# Designing an antibody Fv against a TIGR02530 family protein

The target was a TIGR02530 family flagellar biosynthesis protein from Pseudalkalibacillus.

Target sequence (residues cited without a prefix): MQRIYQSPITSSIQPNSKVVASNKRDTSTFKDYLHGQVKELKVSKHAGTRLAERNINIDQPTWDRISIKLSEANDKGIKDSLVLVGEAALVVNTDNNTVITAMNRKEASDHIFSNINGAIVLN

Starting Fv (heavy chain H: and light chain L:, each numbered sequentially): VH: QVQLVQSGAEVKKPGSSVKVSCKASGYTSSVNPLHWVRQAPGQGLEWIGYISQIDGDTEYNQNFKDKATITADESTNTAYMELSSLRSEDTAFYFCARFDNTGAYWGQGTTVTVSS VL: DIQLTQSPSSLSASVGDRVTMSCKSSQSVYSSYTNEHLLAWYQQKPGKAPKLLIYWADKLQSGVPSRFSGSGSGTDFTLTISSLQPEDIATYYCHQTKKLATFGGGTKLEIK

Backbone model:
């Protein structure tokens, strides 16, 4: 069941959605992820190449946290997300759970993102 | 380049606590977690836990969840590990570390000695 | 959660020998984020922090001599030194970061 952080930035409003801000030490969603109950996020070859070219280093536990946030967003009806994390901007399709592309935050600042119905900001 | 600088050696009595610091310098905007690792004298490396940089949550080796408390101060780029109820078995080197995919960064280590 | 079992616990060999050591994981360390196995090999000399040799099971870290190599399939991983040098005296650890983090028990390498 939902025990998630609410992204402070979204481009969509869901009926019956509430802004949920939760800082839980023992979230069942993370434990579910560790037991393989939450679908694992994938990084496309294109996105992986762009991350490498930009020296953007996101390790396994950071990806795991991003994946949990995306699962929470998908439960609220967010399908295509912009994820801002450190110096990275990621475009994610949550239906196939895949990072489609990536860029550094500087590149993203003047970029127009179409077909995005939500945003997740992680610092 | 990330450099991890740890606080100095500690000598403590059984039953007390100790807090070890790990300050990151250089490029400090990494979103990857900071880990703590123990190495008892003459023994192998033992992972203690980490603190996530993106949400501040912690994860622990089950063997340490009642022993260690990991925190961070974002304003100073410093992480801390507190060991409670010290016993002689807690005598060890303690490292902070960052395990990036294609690199690893280790602090210099902090000796904690627990003796009467 | 994921245990790493290294063997042998110690190993003695001569300069120039080909040396292998093993790491077995209790479950998969494969990552869909990188499409790699999150298994690393470290070298540690007494009184020093560990040094990364191999990442993603078989990728040589920059600055590490090419005599070091890693391989693996499924849950079985191997570190190989093709021609042992005197400076390779150390303890070698495998490390996984797929689920939290775990180190193997180490293989101590000595020169005859």
């Amino acid at each position: 069941m939902q025990r998630i952080y609410q992204s402070p930035i979204t481009s969509s409003i869901q009926p019956n959605s509430k802004v949920v801000a939760s800082n839980k030490r023992d979230t069942s969603t993370f434990k579910d992820y560790l037991h393989g109950q939450v679908k694992e996020l994938k990084v496309s070859k294109h996105a992986g190449t762009r991350l490498a070219e930009r020296n953007i280093n996101i390790d396994q536990p950071t990806w795991d946290r991003i994946s949990i946030k995306l699962s929470e967003a998908n439960d609220k009806g967010i399908k295509d997300s912009l994820v801002l994390v450190g110096e990275a901007a990621l475009v994610v399709n949550t239906d196939n759970n895949t990072v489609i592309t990536a860029m550094n935050r500087k590149e993203a600042s003047d970029h127009i993102f179409s077909n995005i119905n939500g945003a997740i900001v992680l610092n | 380049q990330v450099q991890l600088v740890q606080s100095g050696a500690e000598v403590k009595k059984p039953g007390s606590s100790v807090k070890v610091s790990c300050k990151a310098s250089g490029y400090t905007s990494s979103v990857n977690p900071l880990h703590w690792v123990r190495q008892a004298p003459g023994q192998g490396l033992e992972w203690i836990g980490y603190i996530s940089q993106i949400d501040g949550d912690t994860e622990y080796n089950q063997n340490f969840k009642d022993k260690a408390t990991i925190t961070a101060d974002e304003s100073t780029n410093t992480a801390y590990m507190e060991l409670s109820s010290l016993r002689s078995e807690d005598t060890a080197f303690y490292f902070c570390a960052r395990f990036d995919n294609t690199g690893a960064y280790w602090g210099q280590g902090t000796t904690v000695t627990v003796s009467s | 959660d994921i245990q790493l079992t290294q063997s042998p616990s110690s190993l003695s060999a001569s300069v120039g020998d080909r040396v292998t050591m093993s790491c077995k994981s209790s479950q998969s360390v494969y990552s869909s984020y990188t499409n790699e196995h999150l298994l690393a090999w470290y070298q540690q000399k007494p009184g020093k922090a560990p040094k990364l040799l191999i990442y993603w099971a078989d990728k040589l870290q920059s600055g590490v001599p090419s005599r070091f190599s890693g391989s693996g399939s499924g849950t079985d991983f191997t570190l190989t030194i093709s021609s042992l040098q005197p400076e390779d005296i150390a303890t070698y650890y495998c490390h996984q970061t797929k689920k939290l983090a775990t180190f193997g028990g180490g293989t101590k390498l000595e020169i005859k």

Every structure, and every gain, loss or lack of change in binding, is a computational estimate rather than a measurement.

## The heavy-chain loops

Round 1 introduced H:S30N+H:Q53R. H:S30, in CDR-H1, had no steady contact with the target, and H:Q53, in CDR-H2, only grazed N123. Carrying both substitutions, the binder formed a stronger predicted interaction than the starting Fv and became the working design.

Neither new side chain added a contact. Elsewhere, K31 gained a salt bridge with H:D57 and a hydrogen bond with the H:T58 backbone, while H:D100 traded packing against N57 for a backbone hydrogen bond. The benefit was probably indirect, and neither substitution could be credited alone.

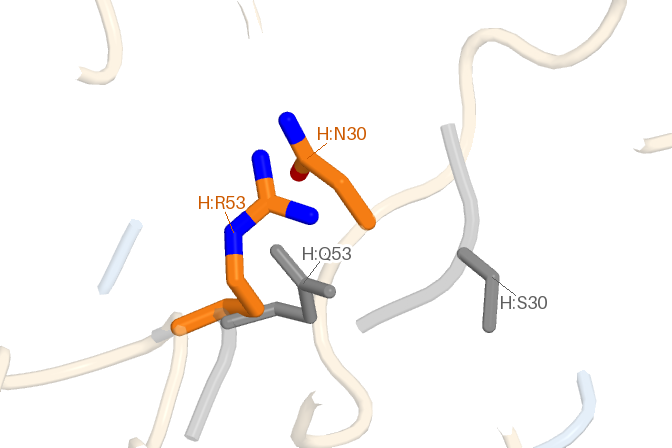
H:S30N+H:Q53R, with no target residue near enough to draw; close-ups show old side chains in gray, new ones in orange and target residues in blue. In every panel, a dashed line is a polar contact in that particular model; the text counts only contacts that most of the models share.

Round 2 tested H:G56Y at a CDR-H2 glycine with no steady target contact. The binder was now predicted to bind far less readily. No reliable pose emerged, so contacts could not explain the loss. Glycine permits backbone angles that other residues resist, and the loop may have needed that freedom.

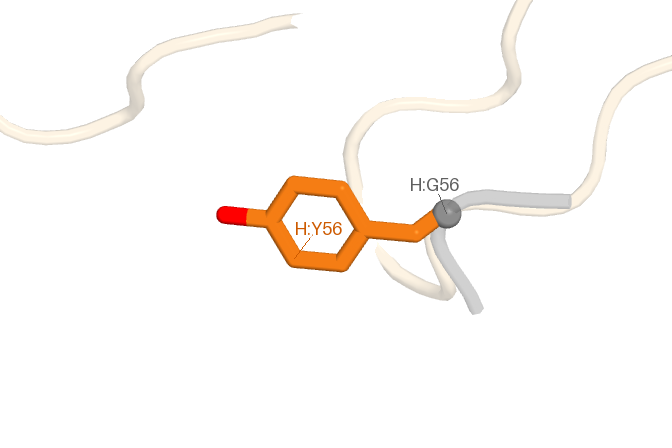
H:G56Y laid onto the earlier design's pose, with no target residue near enough to draw.

Round 3 made H:D100H in CDR-H3, where the aspartate's backbone hydrogen-bonded to N57. Benchmarked against the working design, the variant ranked lower for predicted binding.

The histidine packed against N57 without that bond, and the pose shifted. L:S32 gained packing against E40, but H:N101 lost its bond to N57 and its packing against D59, and H:I54 left R65. The bulkier ring probably disturbed the polar network around CDR-H3.

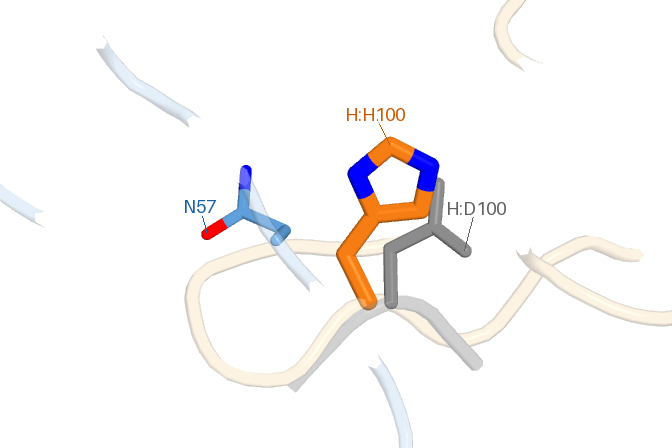
H:D100H beside the target's N57.

Round 4 combined H:V31F+H:R53Y. H:V31, in CDR-H1, packed against V85 and G86 and made a backbone hydrogen bond to T62, while H:R53 only brushed N123. With this pair, predicted binding went down.

The phenylalanine kept the valine's contacts and also reached I58, and the tyrosine still hardly met N123. In the light chain, L:S32 gained a backbone bond to E40 and L:Y33 lost its bond to S67. These contacts did not clearly explain the decline, and either substitution could have caused it.

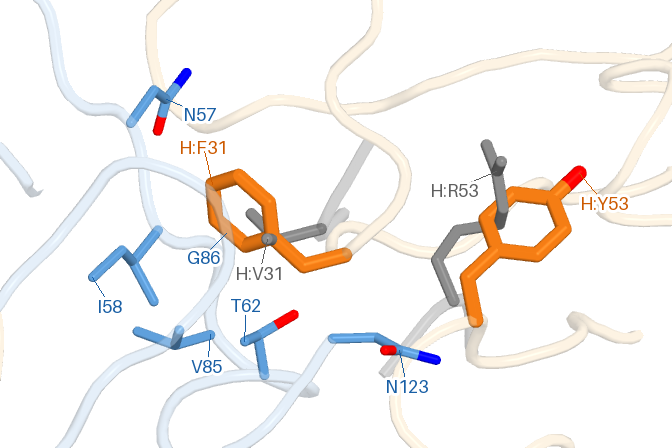
H:V31F+H:R53Y with the target's N57, I58, T62, V85, G86 and N123.

## The helix from Q60 to R65

Round 5 tried L:S31Q in CDR-L1, replacing a serine that hydrogen-bonded to Q60. With L:S31Q in place, predicted binding was far weaker than for the working design, and no dependable pose was found. Glutamine can also form hydrogen bonds, but it is much longer and may not have fitted a gap suited to serine.

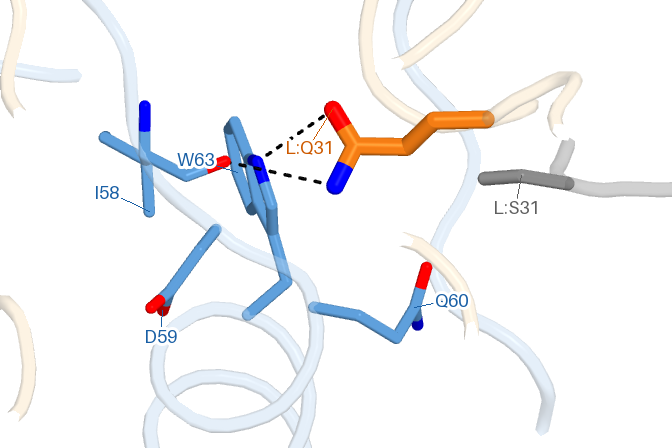
L:S31Q with the target's I58, D59, Q60 and W63.

Round 6 made H:S52F in CDR-H2, where the serine lay against R65. The substitution was predicted to favor complex formation, and the variant became the working design.

The phenylalanine packed against P61, T62 and R65. As the pose shifted, H:I54 moved from T62 and R65 to N123, and L:S32 gained a backbone bond to E40. Proline's ring, threonine's methyl group and arginine's aliphatic stem offer nonpolar surface even on a polar helix, and the aromatic ring probably covered it better than serine could.

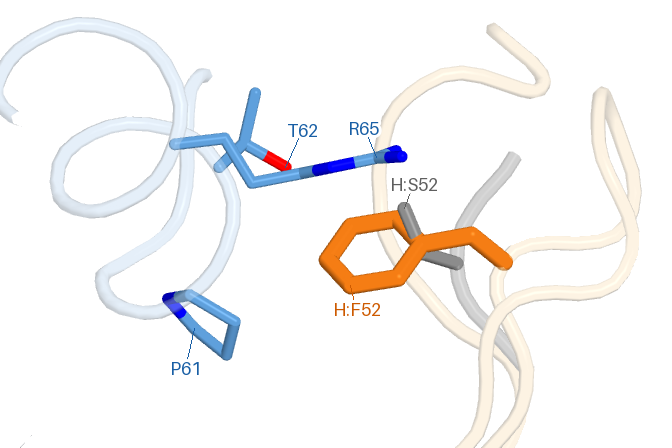
H:S52F with the target's P61, T62 and R65.

## The light chain around E40 and W63

Round 7 paired L:Y33V+L:K98V. L:Y33, in CDR-L1, packed against E40, L41, Q60, W63 and D64, and hydrogen-bonded to D64, S67 and the W63 backbone. L:K98, in CDR-L3, formed a salt bridge with E40. Carrying the two valines, the binder had a far weaker predicted interaction than the working design.

The complex could not be modelled with confidence. Valine offers neither tyrosine's broad ring and hydroxyl nor lysine's charge, so either loss might have mattered, and this round could not separate them.

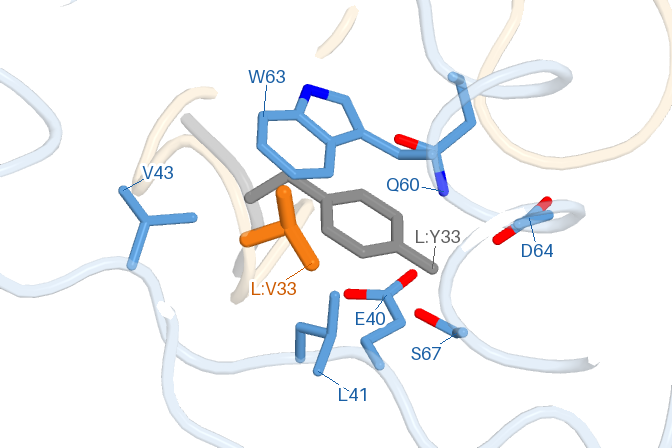
L:Y33V laid onto the earlier design's pose, with the target's E40, L41, V43, Q60, W63, D64 and S67.

Round 8 changed only that tyrosine, which spanned the E40 loop and the helix, through L:Y33W. The binder was expected to bind far less readily, and again had no reliable pose. Aromatic character alone seemed insufficient: tryptophan is larger and lacks the hydroxyl, so the site probably needed tyrosine's particular shape and hydrogen bonding.

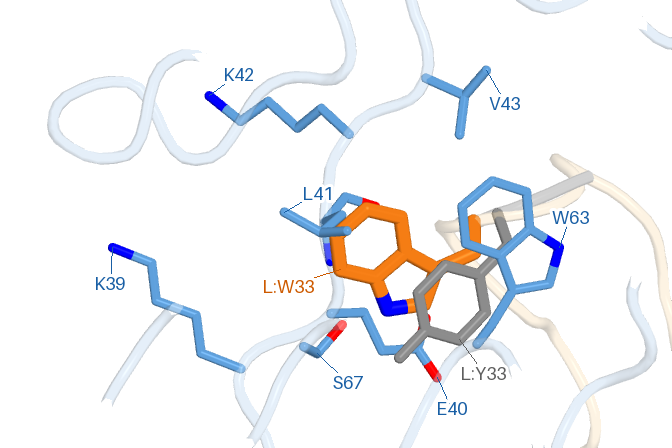
L:Y33W laid onto the earlier design's pose, with the target's K39, E40, L41, K42, V43, W63 and S67.

Round 9 tested L:K98H, replacing only the lysine paired with E40. Compared with the working design, the variant ranked far lower for predicted binding.

The histidine made no salt bridge and only grazed Q60. In the shifted pose, H:D57 and H:T58 lost their links to K31, and H:T102 replaced H:N101 in bonding to N57. Histidine is shorter than lysine and mostly uncharged at neutral pH, which probably made it a poor partner for E40.

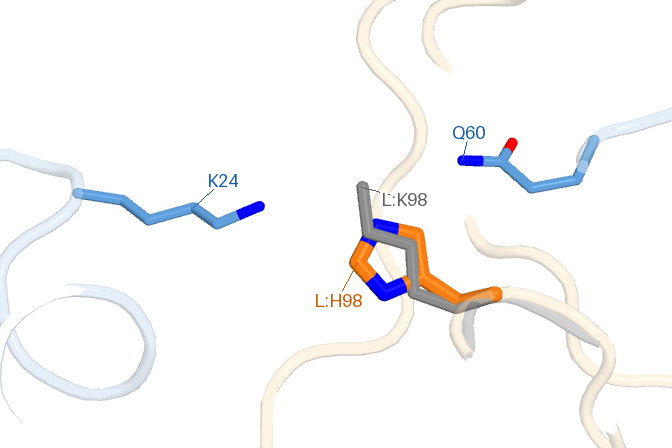
L:K98H with the target's K24 and Q60, the old binder laid onto the new pose.

Round 10 put a small polar residue in place of the same salt-bridging lysine, with L:K98T. Here, predicted binding fell steeply.

The threonine scarcely reached Q60, and the pose moved. E40 lost not only the salt bridge but also its bond with the L:S32 backbone and its packing with L:Y33, while H:T58 lost its bond to K31. The lysine may therefore have helped position E40 for neighboring contacts.

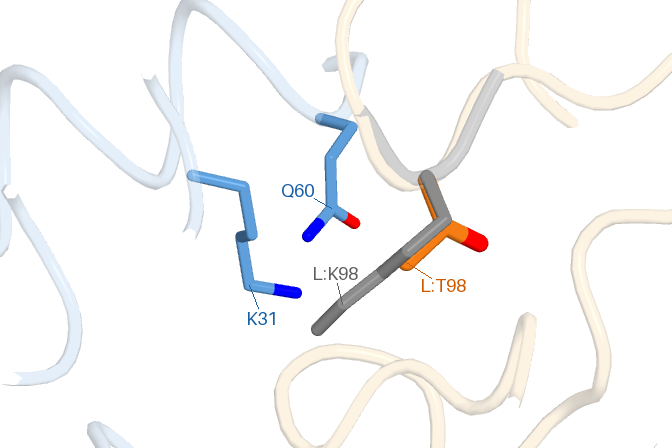
L:K98T with the target's K31 and Q60, the old binder laid onto the new pose.

Round 11 exchanged the lysine opposite E40 for an unbranched polar residue, with L:K98S. With serine in place, modelled binding was far weaker than for the working design.

Serine also just brushed Q60, and the shifted pose lacked the bonds from H:T58 to K31, H:N101 to N57 and L:S32 to E40. Histidine, threonine and serine differed in shape but all gave up the salt bridge, suggesting that the position needed a long, positively charged side chain.

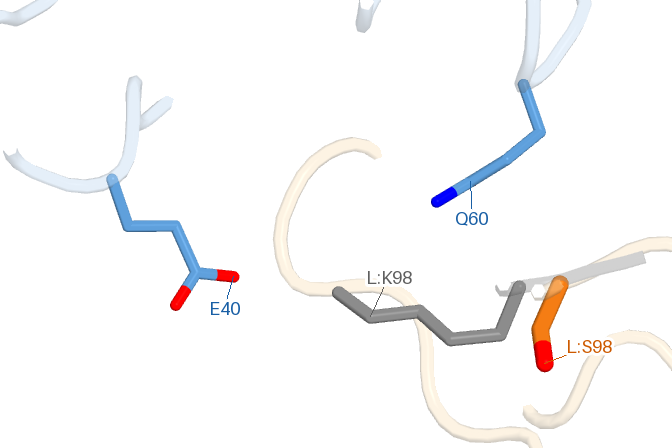
L:K98S with the target's E40 and Q60.

## The heavy chain around P61 and T62

Round 12 made H:F52Y, adding a hydroxyl to the ring that packed against P61, T62 and R65. The substitution was predicted to strongly disfavor complex formation, and no trustworthy pose was obtained. The hydroxyl may have lacked room, or been buried without a hydrogen-bonding partner.

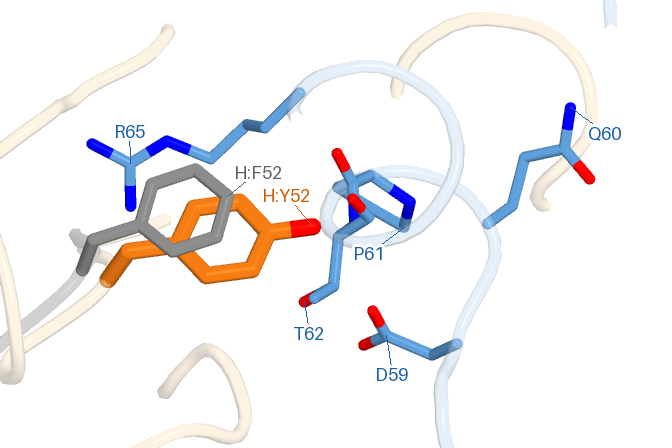
H:F52Y laid onto the earlier design's pose, with the target's D59, Q60, P61, T62 and R65.

Round 13 tested H:P33A in CDR-H1, where the proline packed against P61. Carrying H:P33A, the binder formed a stronger predicted interaction than the working design and replaced it.

The alanine gave up that packing but made a backbone hydrogen bond to D59. H:N32 gained packing against I58, although H:N101 lost its bond to N57. Proline has no backbone NH to donate, so the substitution probably helped by supplying one next to the acidic D59.

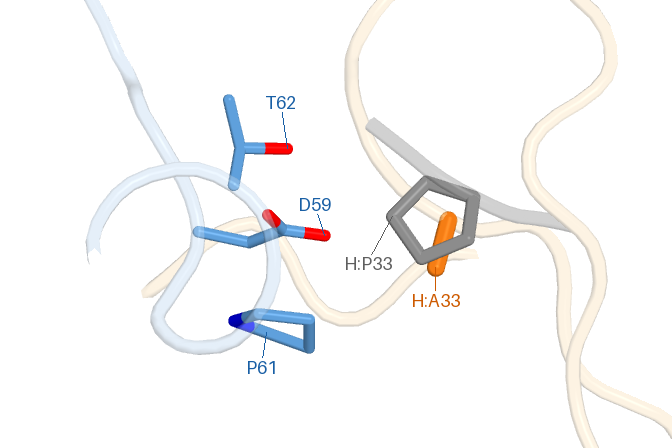
H:P33A with the target's D59, P61 and T62.

Round 14 tried H:V31T. The valine packed against V85, G86 and N123, and its backbone bonded to T62. The binder was now predicted to bind less readily than the working design.

The pose shifted, and threonine kept all those contacts except V85. Threonine resembles valine with one methyl group replaced by a hydroxyl, which probably suited that nonpolar neighbor less well.

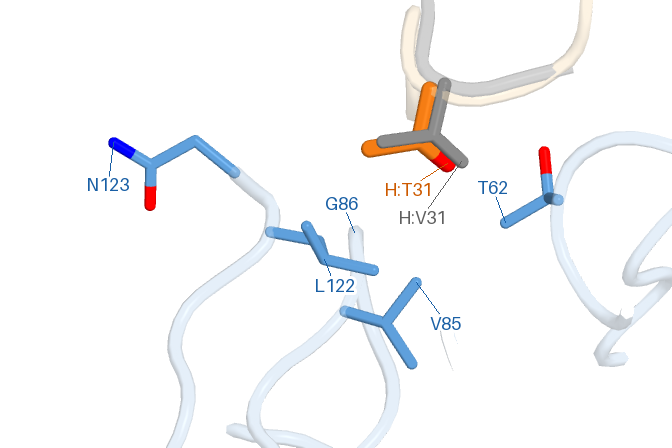
H:V31T with the target's T62, V85, G86, L122 and N123.

## The complex as a whole

The best design came from round 13 and carried H:S30N+H:P33A+H:S52F+H:Q53R. It ranked far above the starting Fv for predicted binding, and its interface was modelled with confidence.

Final sequence: VH: QVQLVQSGAEVKKPGSSVKVSCKASGYTSNVNALHWVRQAPGQGLEWIGYIFRIDGDTEYNQNFKDKATITADESTNTAYMELSSLRSEDTAFYFCARFDNTGAYWGQGTTVTVSS VL: DIQLTQSPSSLSASVGDRVTMSCKSSQSVYSSYTNEHLLAWYQQKPGKAPKLLIYWADKLQSGVPSRFSGSGSGTDFTLTISSLQPEDIATYYCHQTKKLATFGGGTKLEIK

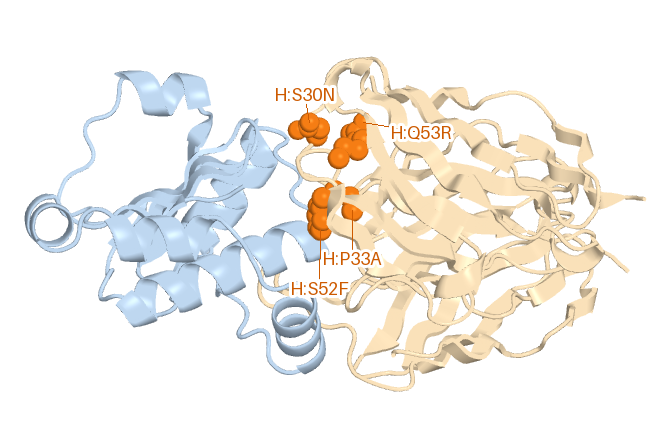
The whole final complex, with the target in pale blue, the binder in pale orange and side chains that differ from the start as orange spheres.

## What the target favored

On the light chain, the predictions favored a tyrosine at L:33 spanning the E40 loop and the helix, a long positive side chain at L:98 to pair with E40, and a small hydrogen-bonding serine at L:31 beside Q60.

On the heavy chain, they favored phenylalanine at H:52 over P61, T62 and R65, a small residue with a free backbone NH at H:33 near D59, and a compact nonpolar valine at H:31 against V85. The hydrogen bonds from H:N32 to N57, D59 and T62, and the salt bridge from H:D55 to R65, also supported the modelled interface, although neither position was varied.

The predictions argued against removing the charge at L:98, enlarging L:S31 or L:Y33, introducing a hydroxyl at H:V31 or H:F52, and putting tyrosine at H:G56. They also preferred aspartate to histidine at H:100, even though that aspartate ended up near the like-charged D59.